# A nanobody against 5-carboxymethyl-2-hydroxymuconate Delta-isomerase

The target, 5-carboxymethyl-2-hydroxymuconate Delta-isomerase from Motilimonas: MPHLVLDFSEDLASTHDIPALLNAIHNTARDTGLFTPSAIKSRAKPYPFYRIGDMNESAKFLHLTVFLLKGRTDKEKYQFSQLMCRTLSELIDIPGSISVDVRDLDEEVYSKRLP

The starting nanobody: EVQLQASGGGLVQAGGSLRLSCAASGRLSIFGAVAWFRQAPGKEREFVTAIATKDNRTSYTDSVKGRFTISRDNAKNTVYLEMNSLKPEDTAVYYCATNLIVFRLSGLKEDELLYWGQGTQVTVSS

Predicted complex (target, then binder):
């Protein structure tokens, strides 16, 4: 059930392999054993216009949002965010921002097509 | 769900040796550290040793330094605890535990570990 959503500075795609980054975060999540492998869904979206604090135009960003059903502790979610942040940071060195956030989905309003 | 399984406990005479194993359902190389804790009867669970899975840095509580060795085998996805020169004071239930990210190895607290295996009994007779 996790959705992994990678927002990124569009111009990174010209110098970095974004599909490879997406596969790395997907495989890291899978390899933890926290999730049924077929339930992990990952996507990436470019942003052509962005600003990173007061940094100059060379600054870039990567932001991963992880959506998962509620029920895990804040400690586990925080450590998972740190694992994912490390995974991104080891694969890409950019001036600017790399961040990860974990969000609970409310199961009372979440639906997916049953197999 | 992450599953841990500790095994290899038993009864041994003082001065003897045992090797404990900790196997995991997730890939151990992804986790931050694997730690061993122990709990003697009537006492709190205490830190014994840990290994950081990325670079194999290790930490040991003072009472086991020089006698216990933690190691891992990535091919078998297993962490080992070699226990030598065992003393009656080492009698305890031994637990393996892991977390997703390591903050520090020395002085790890019980509440810093996310996933715990069932314990394995080690009994050292005098």
């Amino acid at each position: 059930m996790p959705h992994l959503v990678l927002d990124f500075s569009e111009d990174l795609a010209s110098t970095h392999d974004i599909p490879a980054l997406l596969n790395a975060i997907h495989n890291t999540a899978r390899d933890t054993g926290l999730f049924t492998p077929s339930a992990i869904k990952s996507r990436a979206k470019p942003y052509p216009f962005y600003r990173i604090g007061d940094m100059n135009e060379s600054a870039k960003f990567l932001h991963l949002t992880v959506f998962l059903l509620k029920g895990r502790t804040d400690k586990e979610k925080y450590q998972f965010s740190q694992l994912m942040c490390r995974t991104l940071s080891e694969l890409i060195d950019i001036p600017g921002s790399i961040s990860v956030d974990v969000r609970d989905l409310d199961e009372e309003v979440y639906s997916k097509r049953l197999p | 769900e992450v599953q841990l399984q500790a095994s290899g406990g038993g009864l041994v005479q003082a001065g003897g040796s045992l090797r404990l194993s900790c196997a995991a359902s997730g890939r151990l190389s992804i986790f931050g550290a694997v730690a061993w804790f122990r709990q003697a009867p009537g006492k709190e669970r205490e830190f014994v040793t840990a290994i950081a899975t990325k670079d194999n840095r290790t930490s040991y509580t003072d009472s086991v330094k020089g006698r216990f060795t933690i190691s891992r085998d990535n091919a078998k996805n297993t962490v080992y605890l070699e226990m030598n020169s065992l003393k009656p004071e080492d009698t305890a239930v031994y637990y393996c535990a892991t977390n997703l990210i390591v903050f520090r190895l020395s002085g790890l607290k019980e509440d810093e570990l996310l996933y715990w295996g069932q314990g394995t009994q080690v009994t050292v007779s005098s």

All structures and outcomes here are computed, reflecting a model's assessment of the interface rather than measured binding. Residues are numbered sequentially along each chain, not by an antibody scheme.

## The site

The site is mostly helical. On one side, the binder's CDR1 and N-terminus meet the target stretch from T28 to L34. On the other, CDR3 lies along the target helix bearing K75, E76, Q79, F80, Q82, L83 and R86, while K54 of CDR2 forms a salt bridge with target E90.

Each trial changes the template, meaning the best binder so far.

## CDR3 and the helix around target Q79

Trial 1, N99Y/L113F/L114Y/Y115V, is predicted to bind far worse than the starting nanobody. In the template, L114 rests against target K75, E76 and Q79, while Y115 touches target L34 and hydrogen-bonds to E76. The variant cannot be placed reliably. Crowding at 114 and loss of the ring and hydroxyl at 115 are plausible causes.

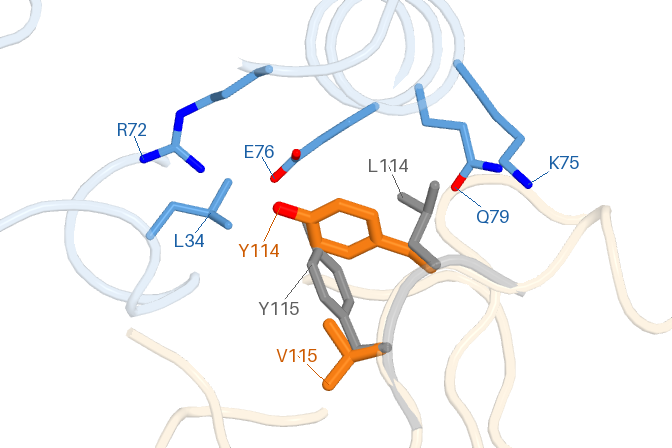
L114Y and Y115V laid onto the template's pose near target L34, R72, K75, E76 and Q79, with old side chains gray, new ones orange and target residues blue. Each close-up shows one of several predicted models, with close polar atoms joined by dashes; some don't hold up in repeat predictions, and the text doesn't count them.

With R27K/F31L/N99S/Y115L in trial 2, predicted affinity decreases sharply, and no dependable binding geometry emerges. The template's R27 forms a salt bridge with target D31, and its F31 leans on target T32. Lysine keeps the charge, but both leucines give up aromatic surface, and L115 cannot supply tyrosine's hydrogen bond. Any of these differences could contribute.

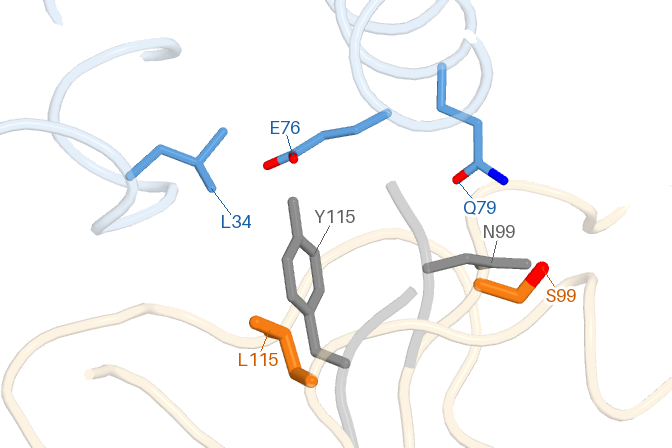
Y115L and N99S overlaid on the template's pose, with target L34, E76 and Q79.

Trial 3 makes the single change I101A, and predicted affinity increases. Isoleucine touches target Q79, Q82 and R86; alanine gives up R86 but gains a backbone hydrogen bond to Q79. Binder I30 and F103 also lose some packing. A small, unbranched side chain probably lets the loop's backbone settle against the helix, outweighing those losses. I101A is carried forward.

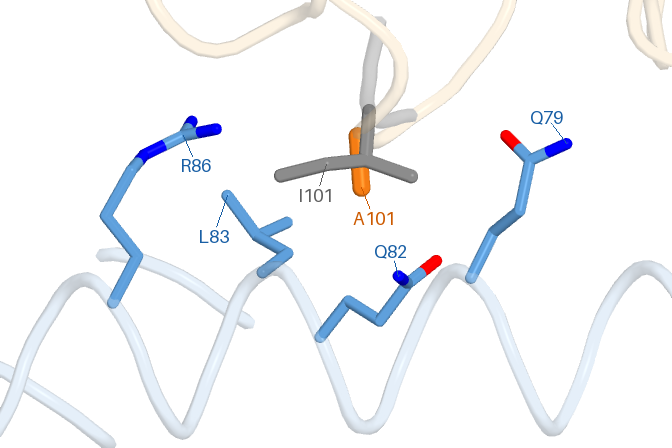
I101A beside target Q79, Q82, L83 and R86.

Trial 4, G26A/L114V, gives a much poorer predicted binder, with an uncertain orientation. Valine may be too short to reproduce leucine's packing across target K75, E76 and Q79. Binder G26 only grazes target D31, T32 and G33, although replacing a glycine could also distort CDR1.

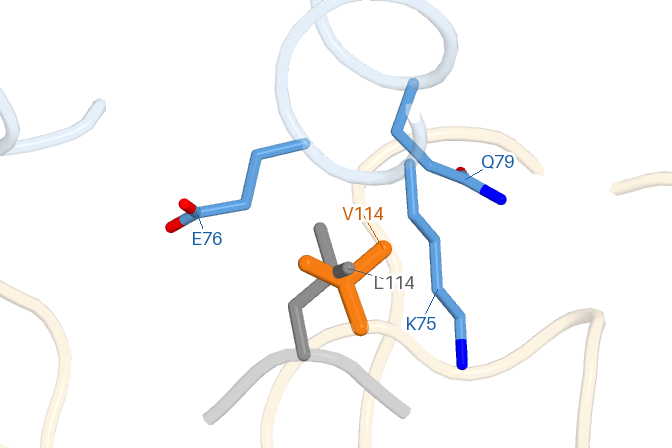
L114V beside target K75, E76 and Q79.

In trial 5, A101I/F103S is predicted to bind worse. The restored isoleucine contacts target Q82, L83 and R86 but lacks the backbone hydrogen bond to Q79, consistent with trial 3. Serine loses the ring's contact with target R86, and the backbone of binder I30 loses its hydrogen bond to that arginine.

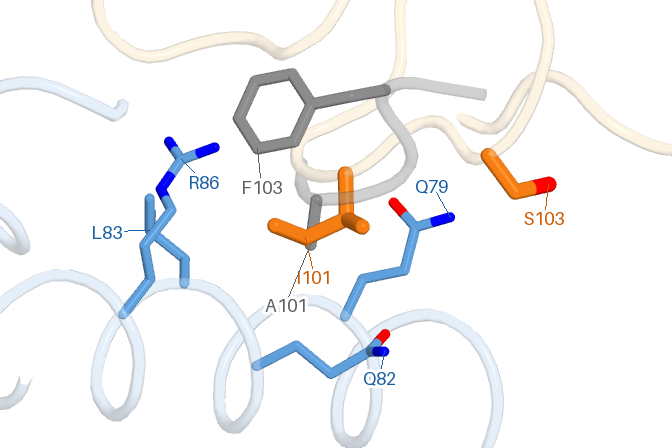
A101I and F103S with target Q79, Q82, L83 and R86.

Trial 6 introduces N99M alone, and predicted affinity decreases. Methionine, like asparagine, only brushes target Q79. Binder F103 gains contact with target Q82, but binder I30 loses its backbone hydrogen bond to target R86. In this pose, the longer side chain seems to disturb its surroundings without making a useful contact itself.

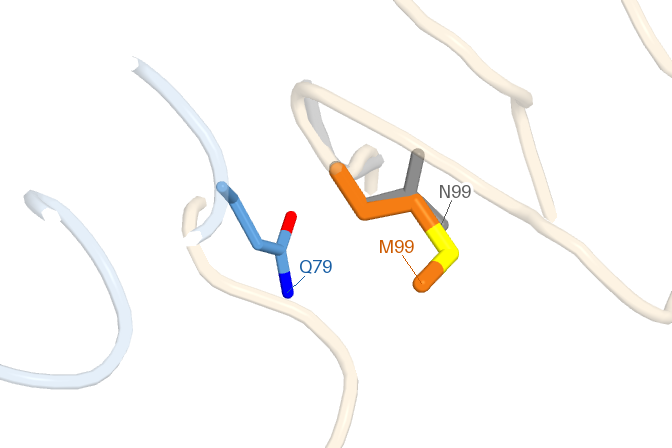
N99M next to target Q79.

F103I, in trial 7, leaves predicted affinity about the same. Phenylalanine lies against target R86, whereas isoleucine scarcely reaches it, suggesting that this contact contributes little. The template keeps F103.

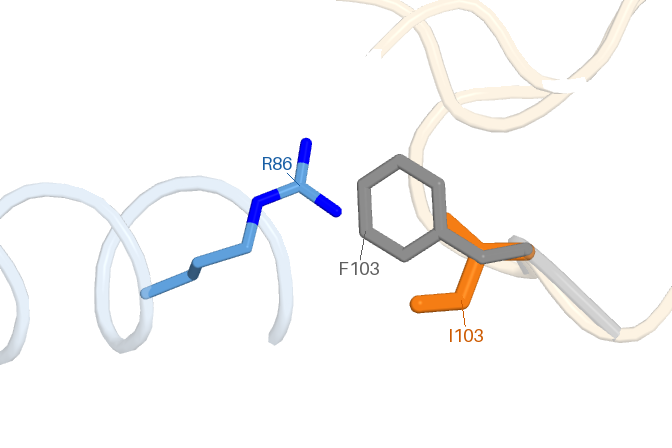
F103I next to target R86.

## The CDR2 edge and the CDR3 core

Trial 8 combines K54E/L100E/E112K/Y115L, and predicted affinity decreases greatly. No trustworthy pose results, but the template suggests why. K54E reverses the charge facing target E90, L100E puts a carboxylate where leucine nestles against target Q79 and F80, and Y115L removes a hydrogen bond to target E76. E112K also reverses the charge of a residue whose backbone binds target Q79.

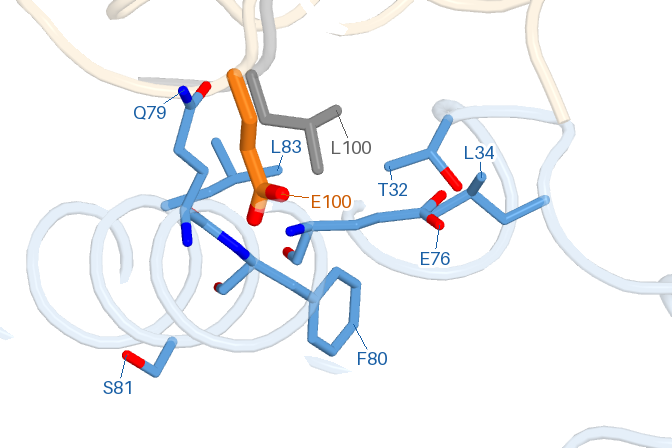
L100E laid onto the template's pose among target T32, L34, E76, Q79, F80, S81 and L83.

The K54Y/L114M variant of trial 9 is predicted to bind far worse, and its placement is unresolved. Tyrosine cannot keep the salt bridge to target E90, and flexible methionine may fit target K75, E76 and Q79 less snugly than leucine. The two effects cannot be separated.

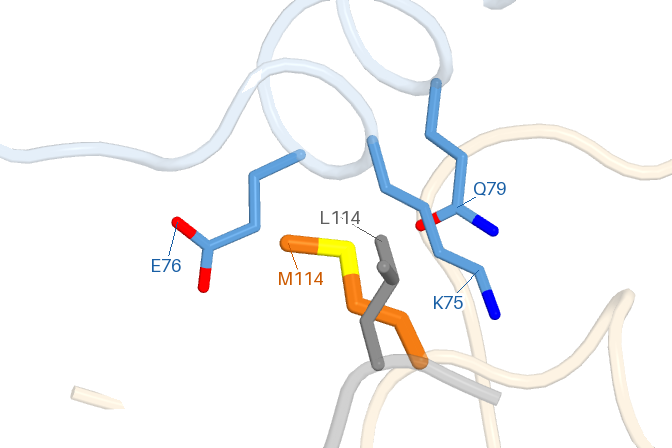
L114M with target K75, E76 and Q79.

Trial 10, T53I/K54R/N99S/A101V, yields a much poorer predicted binder that lacks a convincing pose. Binder T53 and N99 have little or no target contact, and arginine preserves the charge facing target E90. One suspect is valine, which returns a branched side chain to position 101, where alanine's backbone bonds to target Q79.

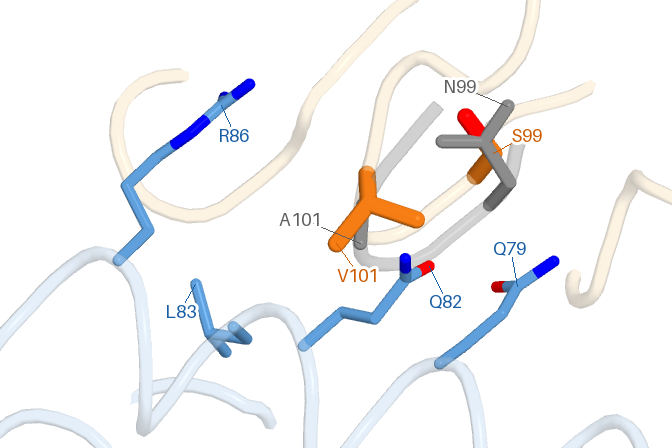
A101V and N99S with target Q79, Q82, L83 and R86.

## CDR1 and its neighboring loops

Trial 11, F31H/V102S, is predicted to bind better. Where phenylalanine touches only target T32, histidine fits against target T28, D31, T32 and L83 and hydrogen-bonds to the backbone of T28. A ring with polar nitrogens plausibly suits this partly polar surface. Binder position 102 trades packing on target Q79 for a backbone hydrogen bond to target R86.

The pose also shifts. Binder S29 gains contact with target T32, and binder L100 with target L34. The backbone hydrogen bond with target D31 passes from binder R27 to I30, and the binder's N-terminus releases target G33 and L34. Both changes enter the template, though neither can be credited alone.

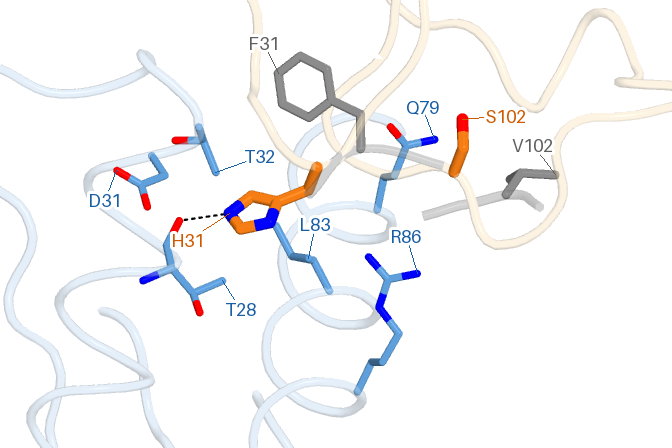
F31H and V102S with target T28, D31, T32, Q79, L83 and R86.

For R27V/N99G/L114I/Y115F in trial 12, predicted affinity decreases steeply, leaving the geometry in doubt. The template's R27 hydrogen-bonds to the backbone of target R30, and its Y115 to target E76. Neither replacement side chain can do so. Isoleucine at 114 also branches differently from leucine, which may spoil its fit on the helix.

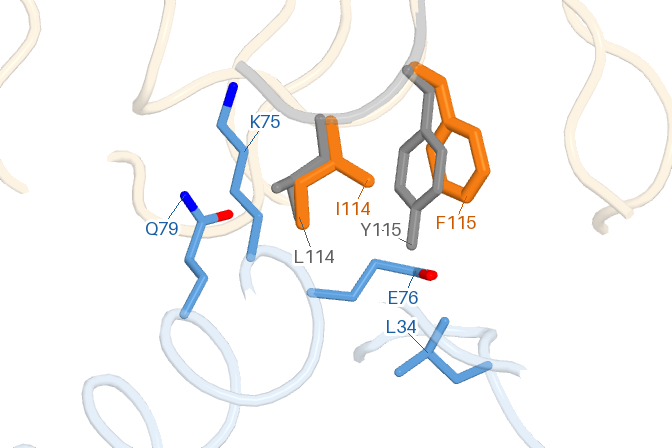
L114I and Y115F overlaid on the template's pose, with target L34, K75, E76 and Q79.

Trial 13, I30T/H31Y/N99M/G107D, is predicted to bind far worse. Tyrosine touches target T32 and bonds to its backbone, but loses histidine's contacts with target T28, D31 and L83, perhaps because it is too large. Binder T30 reaches target L83 but lacks the backbone bond with target D31. Binder M99 and D107 make little or no contact, and binder E1 approaches the like-charged target E76.

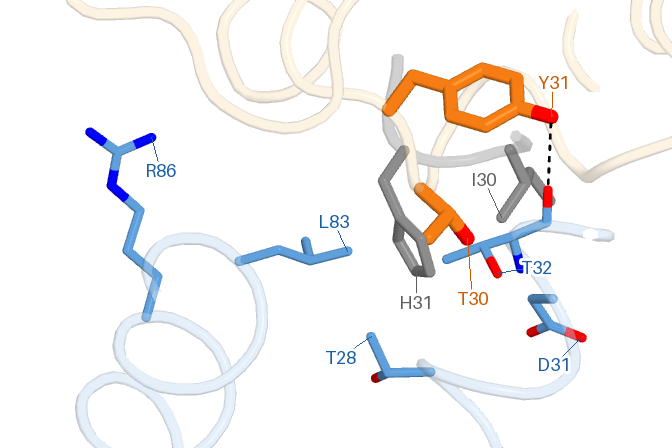
H31Y and I30T with target T28, D31, T32, L83 and R86.

Trial 14 brings T53I/K54R/N99M/S102V, producing a better predicted binder. M99 now packs against target Q79, and V102 retains the backbone hydrogen bond to target R86, which therefore needs no serine. Binder positions 53 and 54 make no lasting target contact before or after. The gain comes although binder E1 nears target E76.

Methionine only skims target Q79 in trials 6 and 13, so any benefit from it probably depends on the pose and its neighbors. All four changes are carried forward.

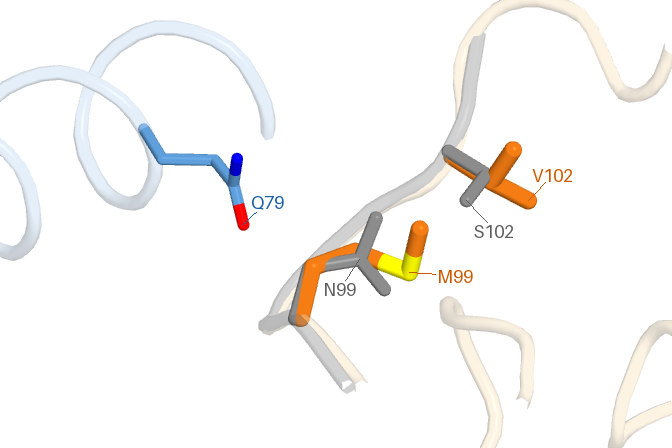
S102V and N99M with target Q79.

With R27S/L28Y/S29E/F103W in trial 15, predicted affinity decreases markedly, and no reliable complex is obtained. In the template, R27 touches target G33, S29 touches target T32, L28 makes only glancing contact, and F103 lies on target Q82 and R86. The new glutamate may be repelled by target D31, or the larger rings may crowd the interface.

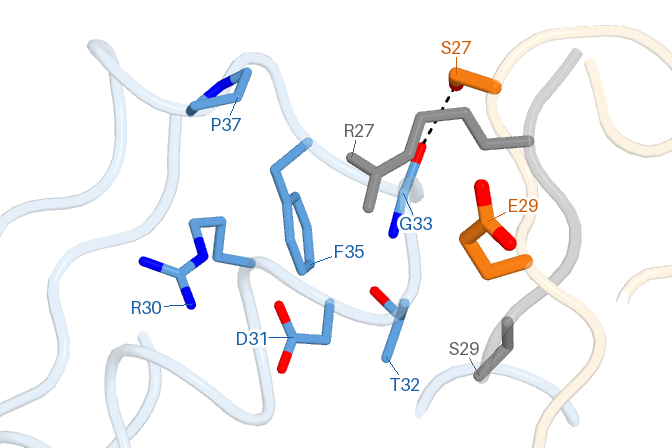
R27S and S29E with target R30, D31, T32, G33, F35 and P37.

## The CDR3 backbone along the helix

Trial 16, D111E, is predicted to bind about as well as the template. Both residues hydrogen-bond to target K75 through the backbone, which likely explains why side-chain length matters little. D111 stays.

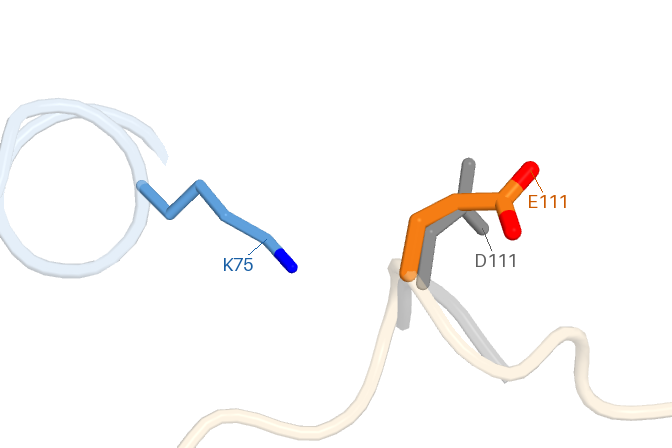
D111E next to target K75.

In trial 17, V102L/D111N/L113M/Y115I makes a poorer predicted binder. Positions 102, 111 and 113 keep their backbone bonds to target R86 or K75. Isoleucine at 115, however, loses tyrosine's packing and hydrogen bond with target E76. Binder M99 also loses its packing on target Q79, and binder A101 its backbone bond there. These losses probably account for the decline.

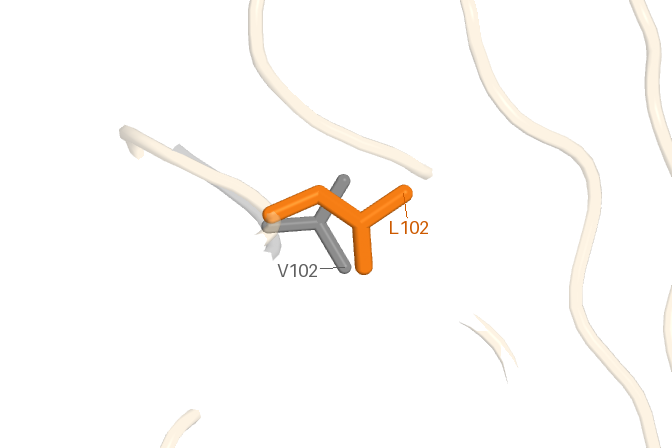
V102L, with no target residue near enough to be drawn.

Trial 18, H31F/M99L/V102A/E112D, is predicted to bind far worse and has no well-defined placement. Phenylalanine cannot make histidine's hydrogen bond to target T28, and leucine may not reach target Q79 as methionine does. Binder positions 102 and 112 bond through their backbones, so any effect there is probably indirect.

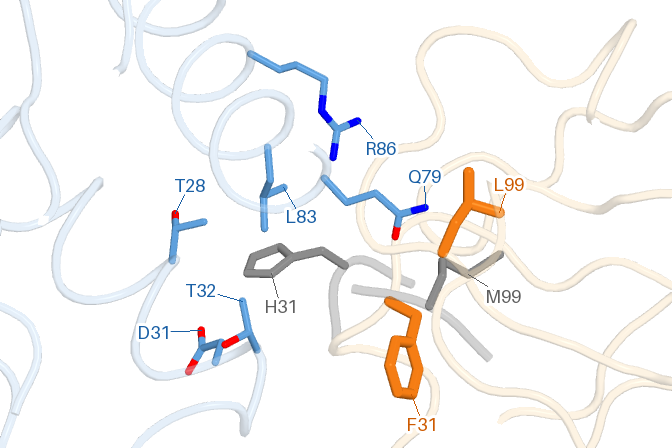
H31F and M99L with target T28, D31, T32, Q79, L83 and R86.

## The whole interface

The best design is the template from trial 14, which differs from the start by F31H/T53I/K54R/N99M/I101A. It is predicted to bind far better than the starting nanobody, and its interface is modelled with confidence.

Its sequence: EVQLQASGGGLVQAGGSLRLSCAASGRLSIHGAVAWFRQAPGKEREFVTAIAIRDNRTSYTDSVKGRFTISRDNAKNTVYLEMNSLKPEDTAVYYCATMLAVFRLSGLKEDELLYWGQGTQVTVSS

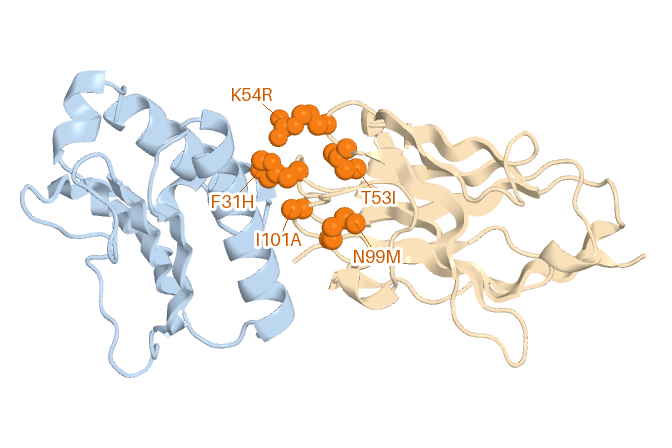
The final complex, with the target pale blue, the binder pale orange and side chains that differ from the start shown as orange spheres.

## What this target wants

The predictions favor a CDR3 whose backbone hydrogen-bonds to target K75, Q79 and R86. A small residue at binder position 101 has the clearest support, since I101A is the only improvement made by a single change. Hydrophobic leucines at 100 and 114, and a tyrosine at 115 bonding to target E76, appear to carry the packing. Every variant replacing one of them is a poorer predicted binder, though each has other changes too.

In CDR1, the favored designs have a compact, hydrogen-bonding histidine at 31, bridging target T28 and L83, beside a backbone bond from binder I30 to target D31. Methionine at binder position 99 appears useful only where it can pack on target Q79. Binder positions 103 and 111 tolerate isoleucine and glutamate, respectively.

The predictions argue against branched side chains at binder position 101, charge at 100, larger rings at 31, reshaping L114 and giving up the hydroxyl of Y115.